Fitting a minibinder to a Streptomyces ATP/GTP-binding protein

How do you hold on to a surface made largely of small side chains? This site, on an ATP/GTP-binding protein from Streptomyces, offers strands rich in alanine, valine and threonine, along with a tryptophan and a few positive charges. A binder has to cover the nonpolar parts while leaving polar groups with partners or access to water. All the structures and outcomes here come from a prediction model, and no binding has been measured.

The target sequence: MAQEAVTKMRLLGADVGIAPKPGGTGTVGVPVWVWNGPSPQTTGPTSASATALGVTVTATATVQDVVWNFGNGTIVSCPFPGTPYSPSFGLTPPSKAGGQCGIAGYSRVGEYTVAATTTWAVHWVGGGQQGDLTTTRSSQAAVRIGELQVVGQ

The starting binder, 78 residues long: DMKTVKLKKLKRSEDALKPQNITFGGIEIEFEEDNNVTIEFPEEPTEEQIRIVWAILSVFGFEISFEEFKKLVEKELQ

Backbone model:
């Protein structure tokens, strides 16, 4: 009689948050903010296990880093989820020291694809053994950047 | 007296990405293209070691029962 059980974990790419919002339009030279929406499947922690005849292996995963490619030659690594943009931040550029991620702005109008590459760190234990490994996932969002409109004097 | 097991085209979850190779207790698991897996044992594996390898594959998305896995391993070691 085989006694086996498996619990799986799902490791997804970032739940991409971006300001300006999808469908909105940003402005040249105005900061763009990005963040990874927290959940077990996008930031961790999350776990999986498998058991056969008294031997259990358990793996636990967390996000180690998210690398953001802004589609304009700029790449930013944020080893934290980032802070969702709030209107209270105004035109302040995101600061990594404050746990915020993004760029100070695009220099050209256009539509850009912002791509996130998530690195998951996985630690497993079982059978008196243990190990570590990494795996990656991808996700993306679009951002539209227009010119600053000057209204009168 | 190293023993090498090569398993080909195992079923795996489509939303799992290939993990990095795993080494423990002298055993090495190499995750290859097309869901091929190579396992190197330092000597003839015990059933407990086969269970551990199966459990590792299972937590990393490979979909195979322990009994089917054990049968494949034993066939490869003949």
């Amino acid at each position: 009689m085989a006694q086996e059980a498996v619990t799986k974990m799902r490791l997804l790419g970032a739940d991409v948050g971006i300001a300006p919002k999808p469908g909105g339009t940003g402005t040249v030279g105005v900061p763009v903010w990005v963040w990874n929406g927290p959940s077990p499947q996008t930031t961790g922690p999350t776990s999986a296990s498998a058991t056969a005849l008294g031997v259990t292996v358990t793996a636990t995963a967390t996000v180690q880093d998210v690398v953001w490619n802004f589609g304009n030659g700029t790449i930013v690594s944020c080893p934290f989820p980032g802070t969702p943009y709030s209107p209270s931040f105004g035109l302040t550029p995101p600061s990594k020291a404050g746990g915020q991620c993004g760029i100070a702005g695009y220099s050209r109008v256009g539509e850009y694809t912002v791509a996130a590459t998530t690195t998951w760190a996985v630690h497993w234990v079982g059978g008196g053994q243990q190990g570590d490994l990494t795996t990656t996932r991808s996700s993306q969002a679009a951002v539209r950047i227009g010119e600053l409109q000057v209204v009168g004097q | 007296d190293m023993k090498t097991v090569k398993l080909k085209k195992l079923k795996r979850s489509e939303d799992a990405l290939k993990p990095q190779n795993i080494t423990f207790g002298g055993i090495e698991i190499e995750f290859e293209e097309d869901n091929n897996v190579t396992i190197e044992f330092p000597e003839e594996p015990t059933e407990e070691q086969i269970r551990i390898v199966w459990a590792i594959l299972s937590v990393f998305g490979f979909e195979i029962s322990f009994e089917e896995f054990k049968k494949l391993v034993e066939k490869e070691l003949q």

Each design mutates the running best and is compared with it. Mutated residues always belong to the binder.

What does asparagine in place of Ala55, on the first helix, do? Result: the modelled interaction gets much weaker. Ala55 rests against the target's Ala50 and Val57, and the variant cannot be placed reliably. A larger, polar amide probably suits this close nonpolar contact badly.

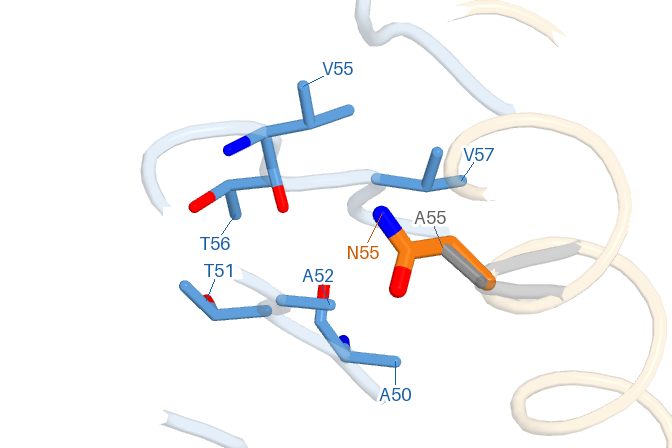
Asparagine in place of Ala55, overlaid on the earlier pose near target Ala50 and Val57, with the old side chain gray, the new one orange and the target blue. Dashes in these pictures mark polar contacts in a single prediction; some don't hold up in repeat predictions, and the text doesn't count them.

How about glutamate in place of Phe24, on the second strand? Result: a far poorer predicted binder. The phenyl ring lies against the target's Trp124 and Gln129, and with glutamate the binding position becomes uncertain. A carboxylate is presumably a poor substitute for an aromatic face.

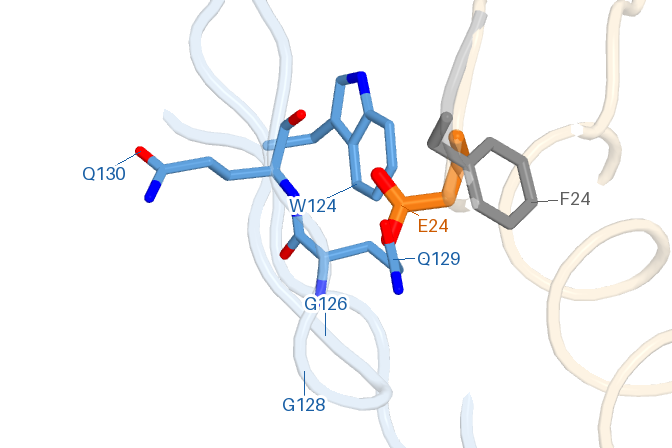
Glutamate in place of Phe24, overlaid on the earlier pose beside target Trp124 and Gln129.

What happens with tyrosine in place of Val59? Result: it is predicted to destabilize the complex severely. From the first helix, valine nestles among the target's Ala48, Ser49, Ala50, Val57 and Ala59. The variant finds no convincing fit, perhaps because the ring is too bulky.

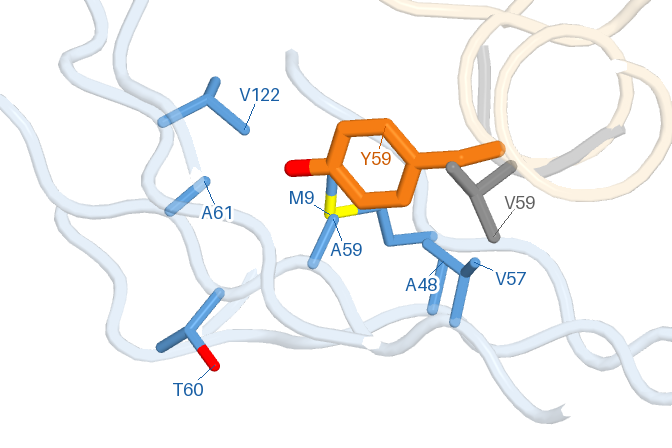
Tyrosine in place of Val59, overlaid on the earlier pose near target Ala48, Val57 and Ala59.

What about glutamate in place of Leu17, in a loop? Result: it is predicted to boost binding greatly, and becomes the running best. Leucine only grazes the target's Thr135 and Arg137, whereas glutamate hydrogen bonds to both the backbone and side chain of target Thr136. The binder's Glu14 also gains a salt bridge to Arg137, while its Ser13 and Gln20 settle against target Lys8 and Thr134. The new hydrogen bonds may anchor the whole loop.

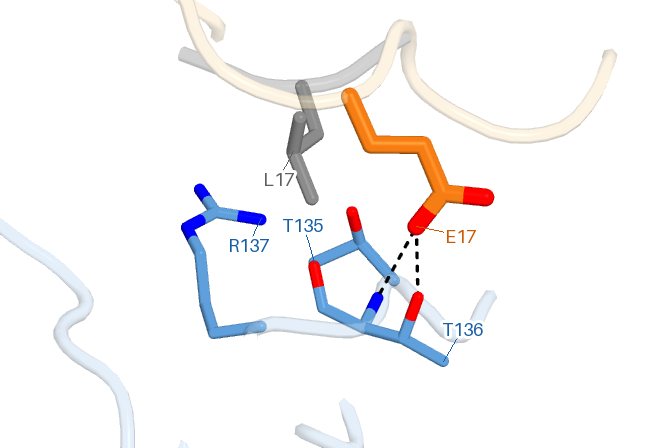
Glutamate in place of Leu17, with target Thr135, Thr136 and Arg137.

With Glu17 carried forward, how do threonine in place of Ile22 and serine in place of Ala55 fare? Result: the design badly underperforms in silico. Ile22, on the second strand, covers the target's Trp124 and Leu133. Both mutations bring hydroxyls to nonpolar contacts, and either could explain why the model no longer docks the binder with confidence.

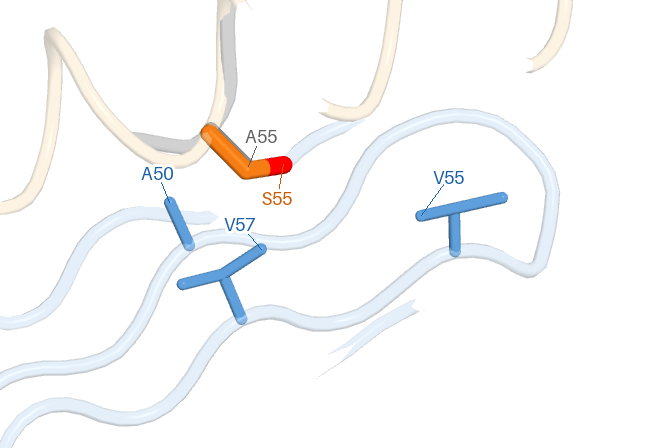
Serine in place of Ala55, overlaid on the earlier pose near target Ala50, Val55 and Val57.

What does glutamate in place of Ile52, on the first helix, do? Result: it is predicted to diminish binding sharply. Isoleucine leans on the target's Gly127, and the variant has no dependable pose. Glycine offers no side chain to pair with a charge, so nonpolar cover may suit it better.

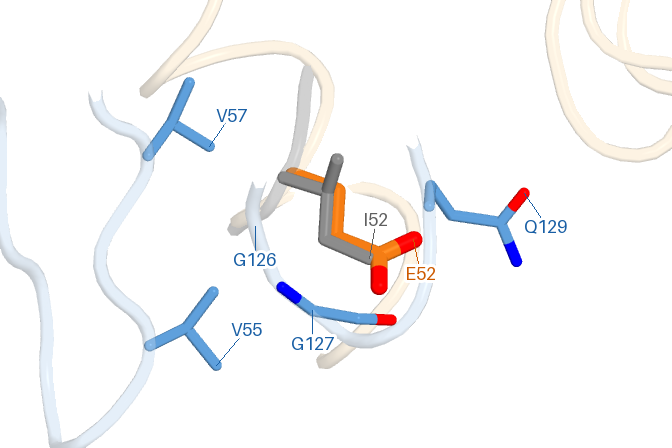
Glutamate in place of Ile52, overlaid on the earlier pose near target Gly126 and Gly127.

What about arginine in place of Glu17 with threonine in place of Ser58? Result: the modelled interaction gets far weaker. Arginine merely brushes the target's Thr135 and Thr136, losing the hydrogen bonds, and binder Ser13 leaves target Lys8. On the first helix, Thr58 keeps serine's contact with target Val6 and adds Ala50. The lost bonds look the likelier cause.

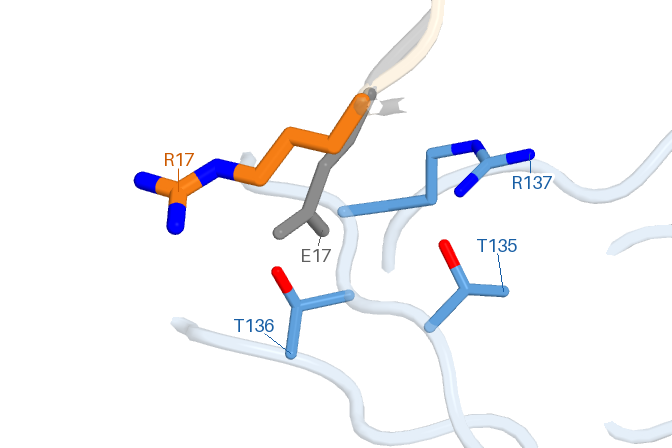
Arginine in place of Glu17, with target Thr135, Thr136 and Arg137.

How do histidine in place of Gln20 and alanine in place of Val59 fare? Result: a much poorer predicted binder. Gln20, in a loop, touches the target's Leu133 and hydrogen bonds to the backbone and side chain of Thr134. Histidine may not reproduce that geometry, and alanine fills less space than valine. With both changed and no trustworthy pose, their effects cannot be separated.

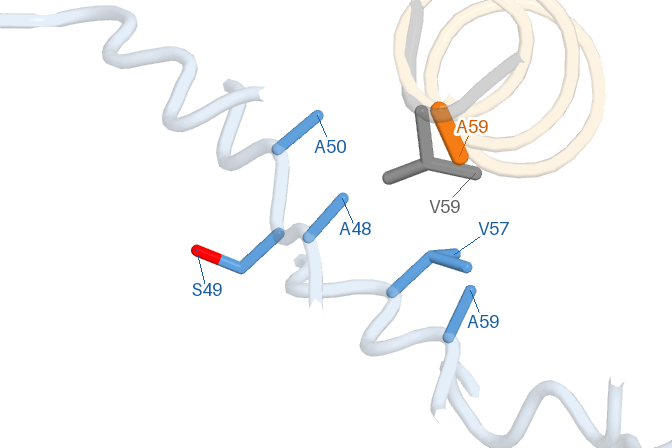
Alanine in place of Val59, overlaid on the earlier pose near target Ala48, Ala50 and Val57.

What happens with asparagine in place of Ala16 and leucine in place of Ser58? Result: the pair is predicted to destabilize the complex greatly. Ala16, in a loop, sits against the target's Arg137, and Ser58 against its Val6. The variant's placement is uncertain, and either larger side chain might be crowding its neighbour.

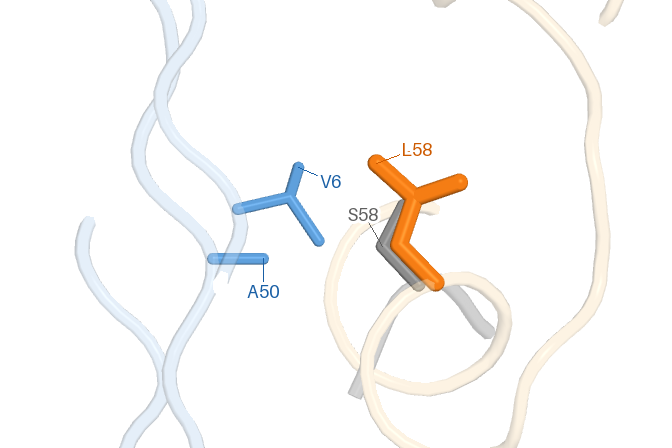
Leucine in place of Ser58, with target Val6 and Ala50.

What about methionine in place of Glu14 and glutamine in place of Glu47? Result: predicted binding is essentially unchanged, and the running best stays. In the loop, Met14 trades the salt bridge with target Arg137 for contact with target Met9. Binder Asp15 picks up a bridge to Arg137, which may compensate, though Ser13 loses target Lys8. On the first helix, position 47 goes from skimming target Leu53 to making no lasting contact.

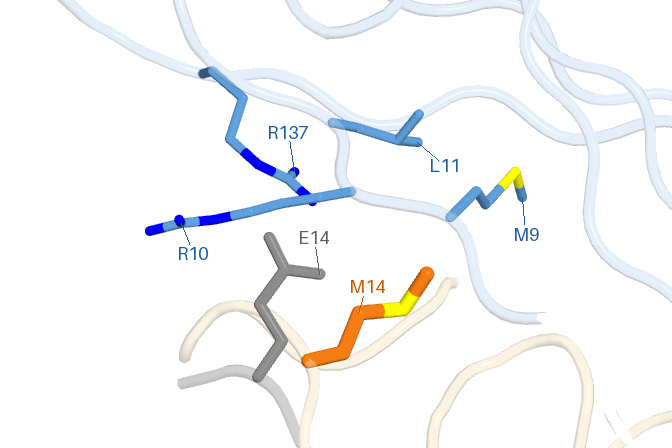
Methionine in place of Glu14, with target Met9 and Arg137.

How do tryptophan in place of Ala55 and serine in place of Val59 fare? Result: the design underperforms in silico by a wide margin. Both original residues meet the target's Ala50 and Val57, and the variant has no reliable fit. Tryptophan could overfill one spot, while serine could leave the other underfilled and too polar.

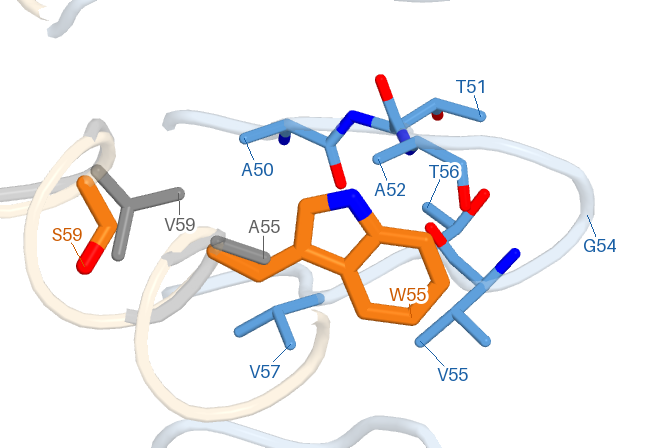
Tryptophan in place of Ala55 and serine in place of Val59, overlaid on the earlier pose near target Ala50 and Val57.

What does alanine in place of Val59 do alone? Result: the modelled interaction gets much weaker. Without valine's reach across the target's Ala48, Ala50, Val57 and Ala59, the model cannot settle on a pose. This mutation suffices for a large loss, even with Gln20 intact. Together with tyrosine, it suggests a narrow size window.

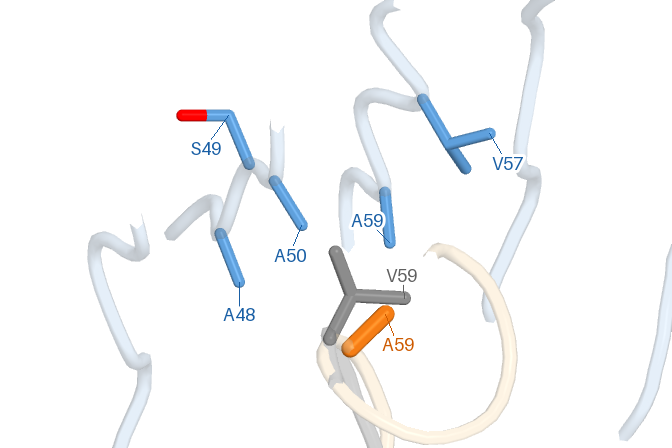
Alanine in place of Val59, overlaid on the earlier pose near target Ala48, Ala50, Val57 and Ala59.

What about glutamine in place of Ile52 and phenylalanine in place of Ile56? Result: they are predicted to diminish binding steeply. Ile56 sits a helical turn from Ile52, against the target's Val57 and Trp124. The variant's position is unresolved, and either polarity beside target Gly127 or extra bulk at position 56 could be responsible.

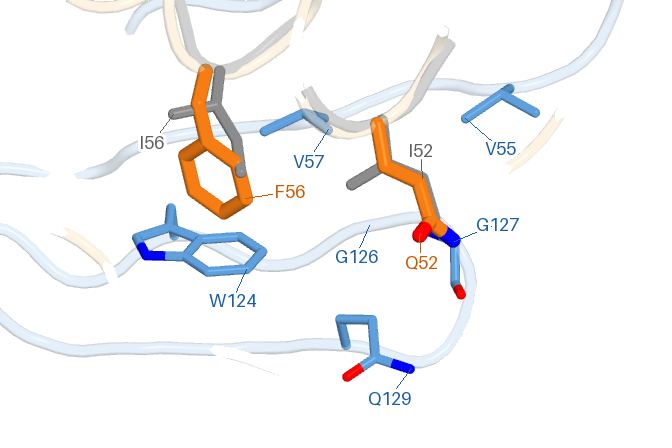
Glutamine in place of Ile52 and phenylalanine in place of Ile56, overlaid on the earlier pose near target Val57, Trp124 and Gly127.

How does arginine in place of Glu17 fare by itself? Result: a far poorer predicted binder. The hydrogen bonds to target Thr136 vanish, as does binder Ser13's contact with target Lys8. Arginine now lies against the target's Arg137, where the like charges probably repel. The large loss therefore needs no change at Ser58.

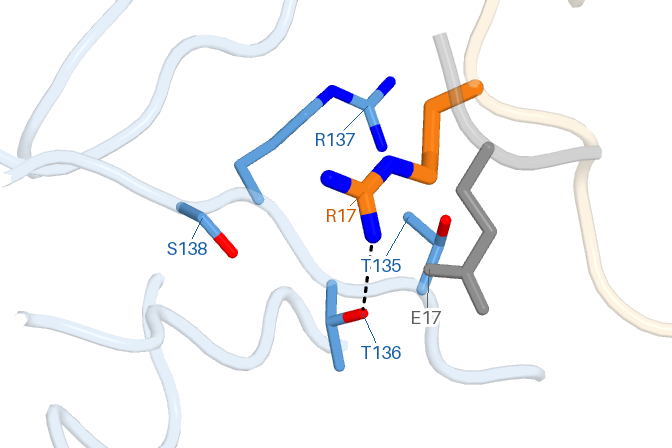
Arginine in place of Glu17, with target Thr136 and Arg137.

What happens with lysine in place of Glu14 and glutamate in place of Phe24? Result: the pair is predicted to destabilize the complex heavily. Lysine cannot keep the salt bridge to target Arg137, and no credible pose emerges. However, removing the ring beside target Trp124 is very costly by itself, so lysine's share is unknown.

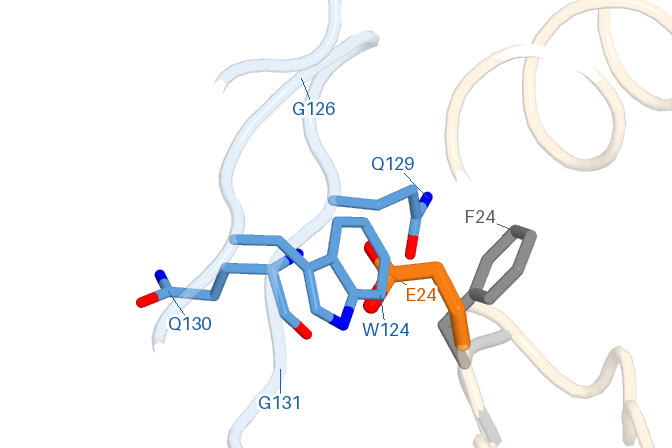
Glutamate in place of Phe24, overlaid on the earlier pose near target Trp124 and Gln129.

How do valine in place of Ile56 and tyrosine in place of Phe66 fare? Result: the design outperforms the running best in silico and replaces it. Val56 still meets the target's Val57 and Trp124, and binder Phe60 now reaches Trp124 too. On the second helix, Tyr66 keeps target Ala52 and Leu53 but loses phenylalanine's contact and backbone hydrogen bond with Glu4. The smaller valine may let the helix seat better, though neither mutation is tested alone.

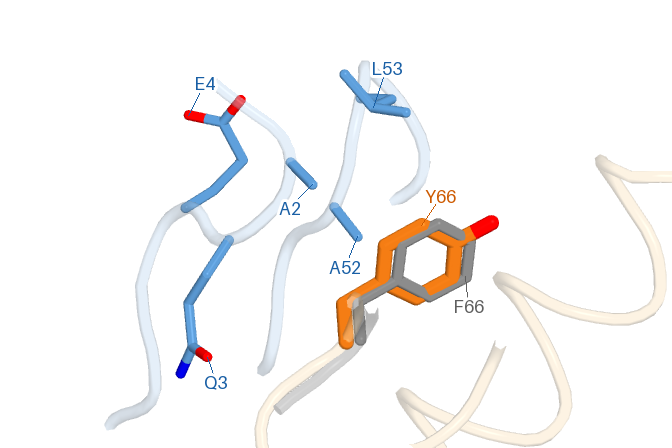
Tyrosine in place of Phe66, with target Glu4, Ala52 and Leu53.

With Val56 and Tyr66 carried forward, what about tryptophan in place of Ser13 and tyrosine in place of Arg51? Result: the modelled interaction gets far weaker. In the loop, Trp13 spreads over the target's Lys8, Met9 and Arg10, where serine only skims Lys8. On the first helix, Tyr51 still touches target Leu53 but loses arginine's hydrogen bond to its backbone and the contact with target Val55. Binder Ala55, Val56 and Tyr66 lose target Ala50, Val57 and Ala52, respectively, suggesting that one or both mutations unseat the helices.

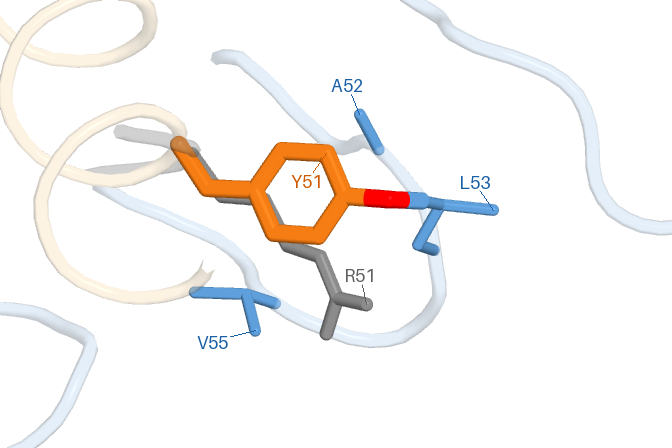
Tyrosine in place of Arg51, with target Ala52, Leu53 and Val55.

The best design overall carries glutamate in place of Leu17, valine in place of Ile56 and tyrosine in place of Phe66. It is a far better predicted binder than the start, with a confidently modelled interface.

Its sequence: DMKTVKLKKLKRSEDAEKPQNITFGGIEIEFEEDNNVTIEFPEEPTEEQIRIVWAVLSVFGFEISYEEFKKLVEKELQ

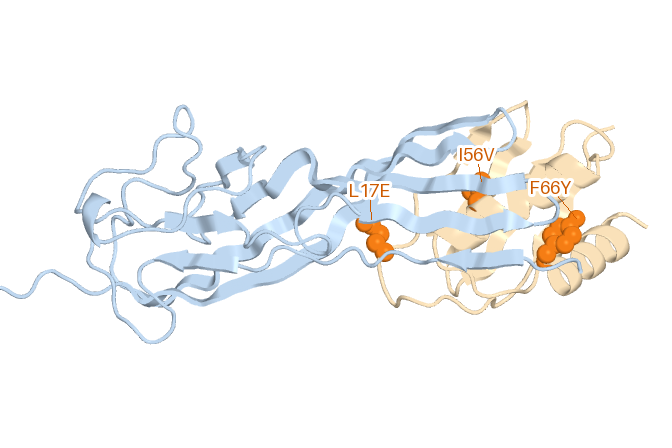
The final complex, with the target pale blue, the binder pale orange and the side chains that differ from the start as orange spheres.

So what does this target want? The predictions favor closely sized nonpolar side chains over its Ala50 and Val57: alanine at binder position 55 and valine at 59, with Ile52 beside target Gly127. Around the target's Trp124, they favor keeping Phe24, joined in the best design by Ile22, Val56 and Phe60. Binder Trp54 and Tyr66 extend the cover across target Ala52.

At the polar edge, the predictions favor glutamate at binder position 17, hydrogen bonding to target Thr136, with a nearby acid to pair with Arg137. Binder Gln20 and Arg51, which bond to the target's backbone, look worth keeping, as does Glu63 opposite target Lys8, though none is changed alone. The changes to avoid are a positive charge at binder position 17, an acid at 24 or 52, a bulkier polar group at 55, and a side chain much larger or smaller than valine at 59.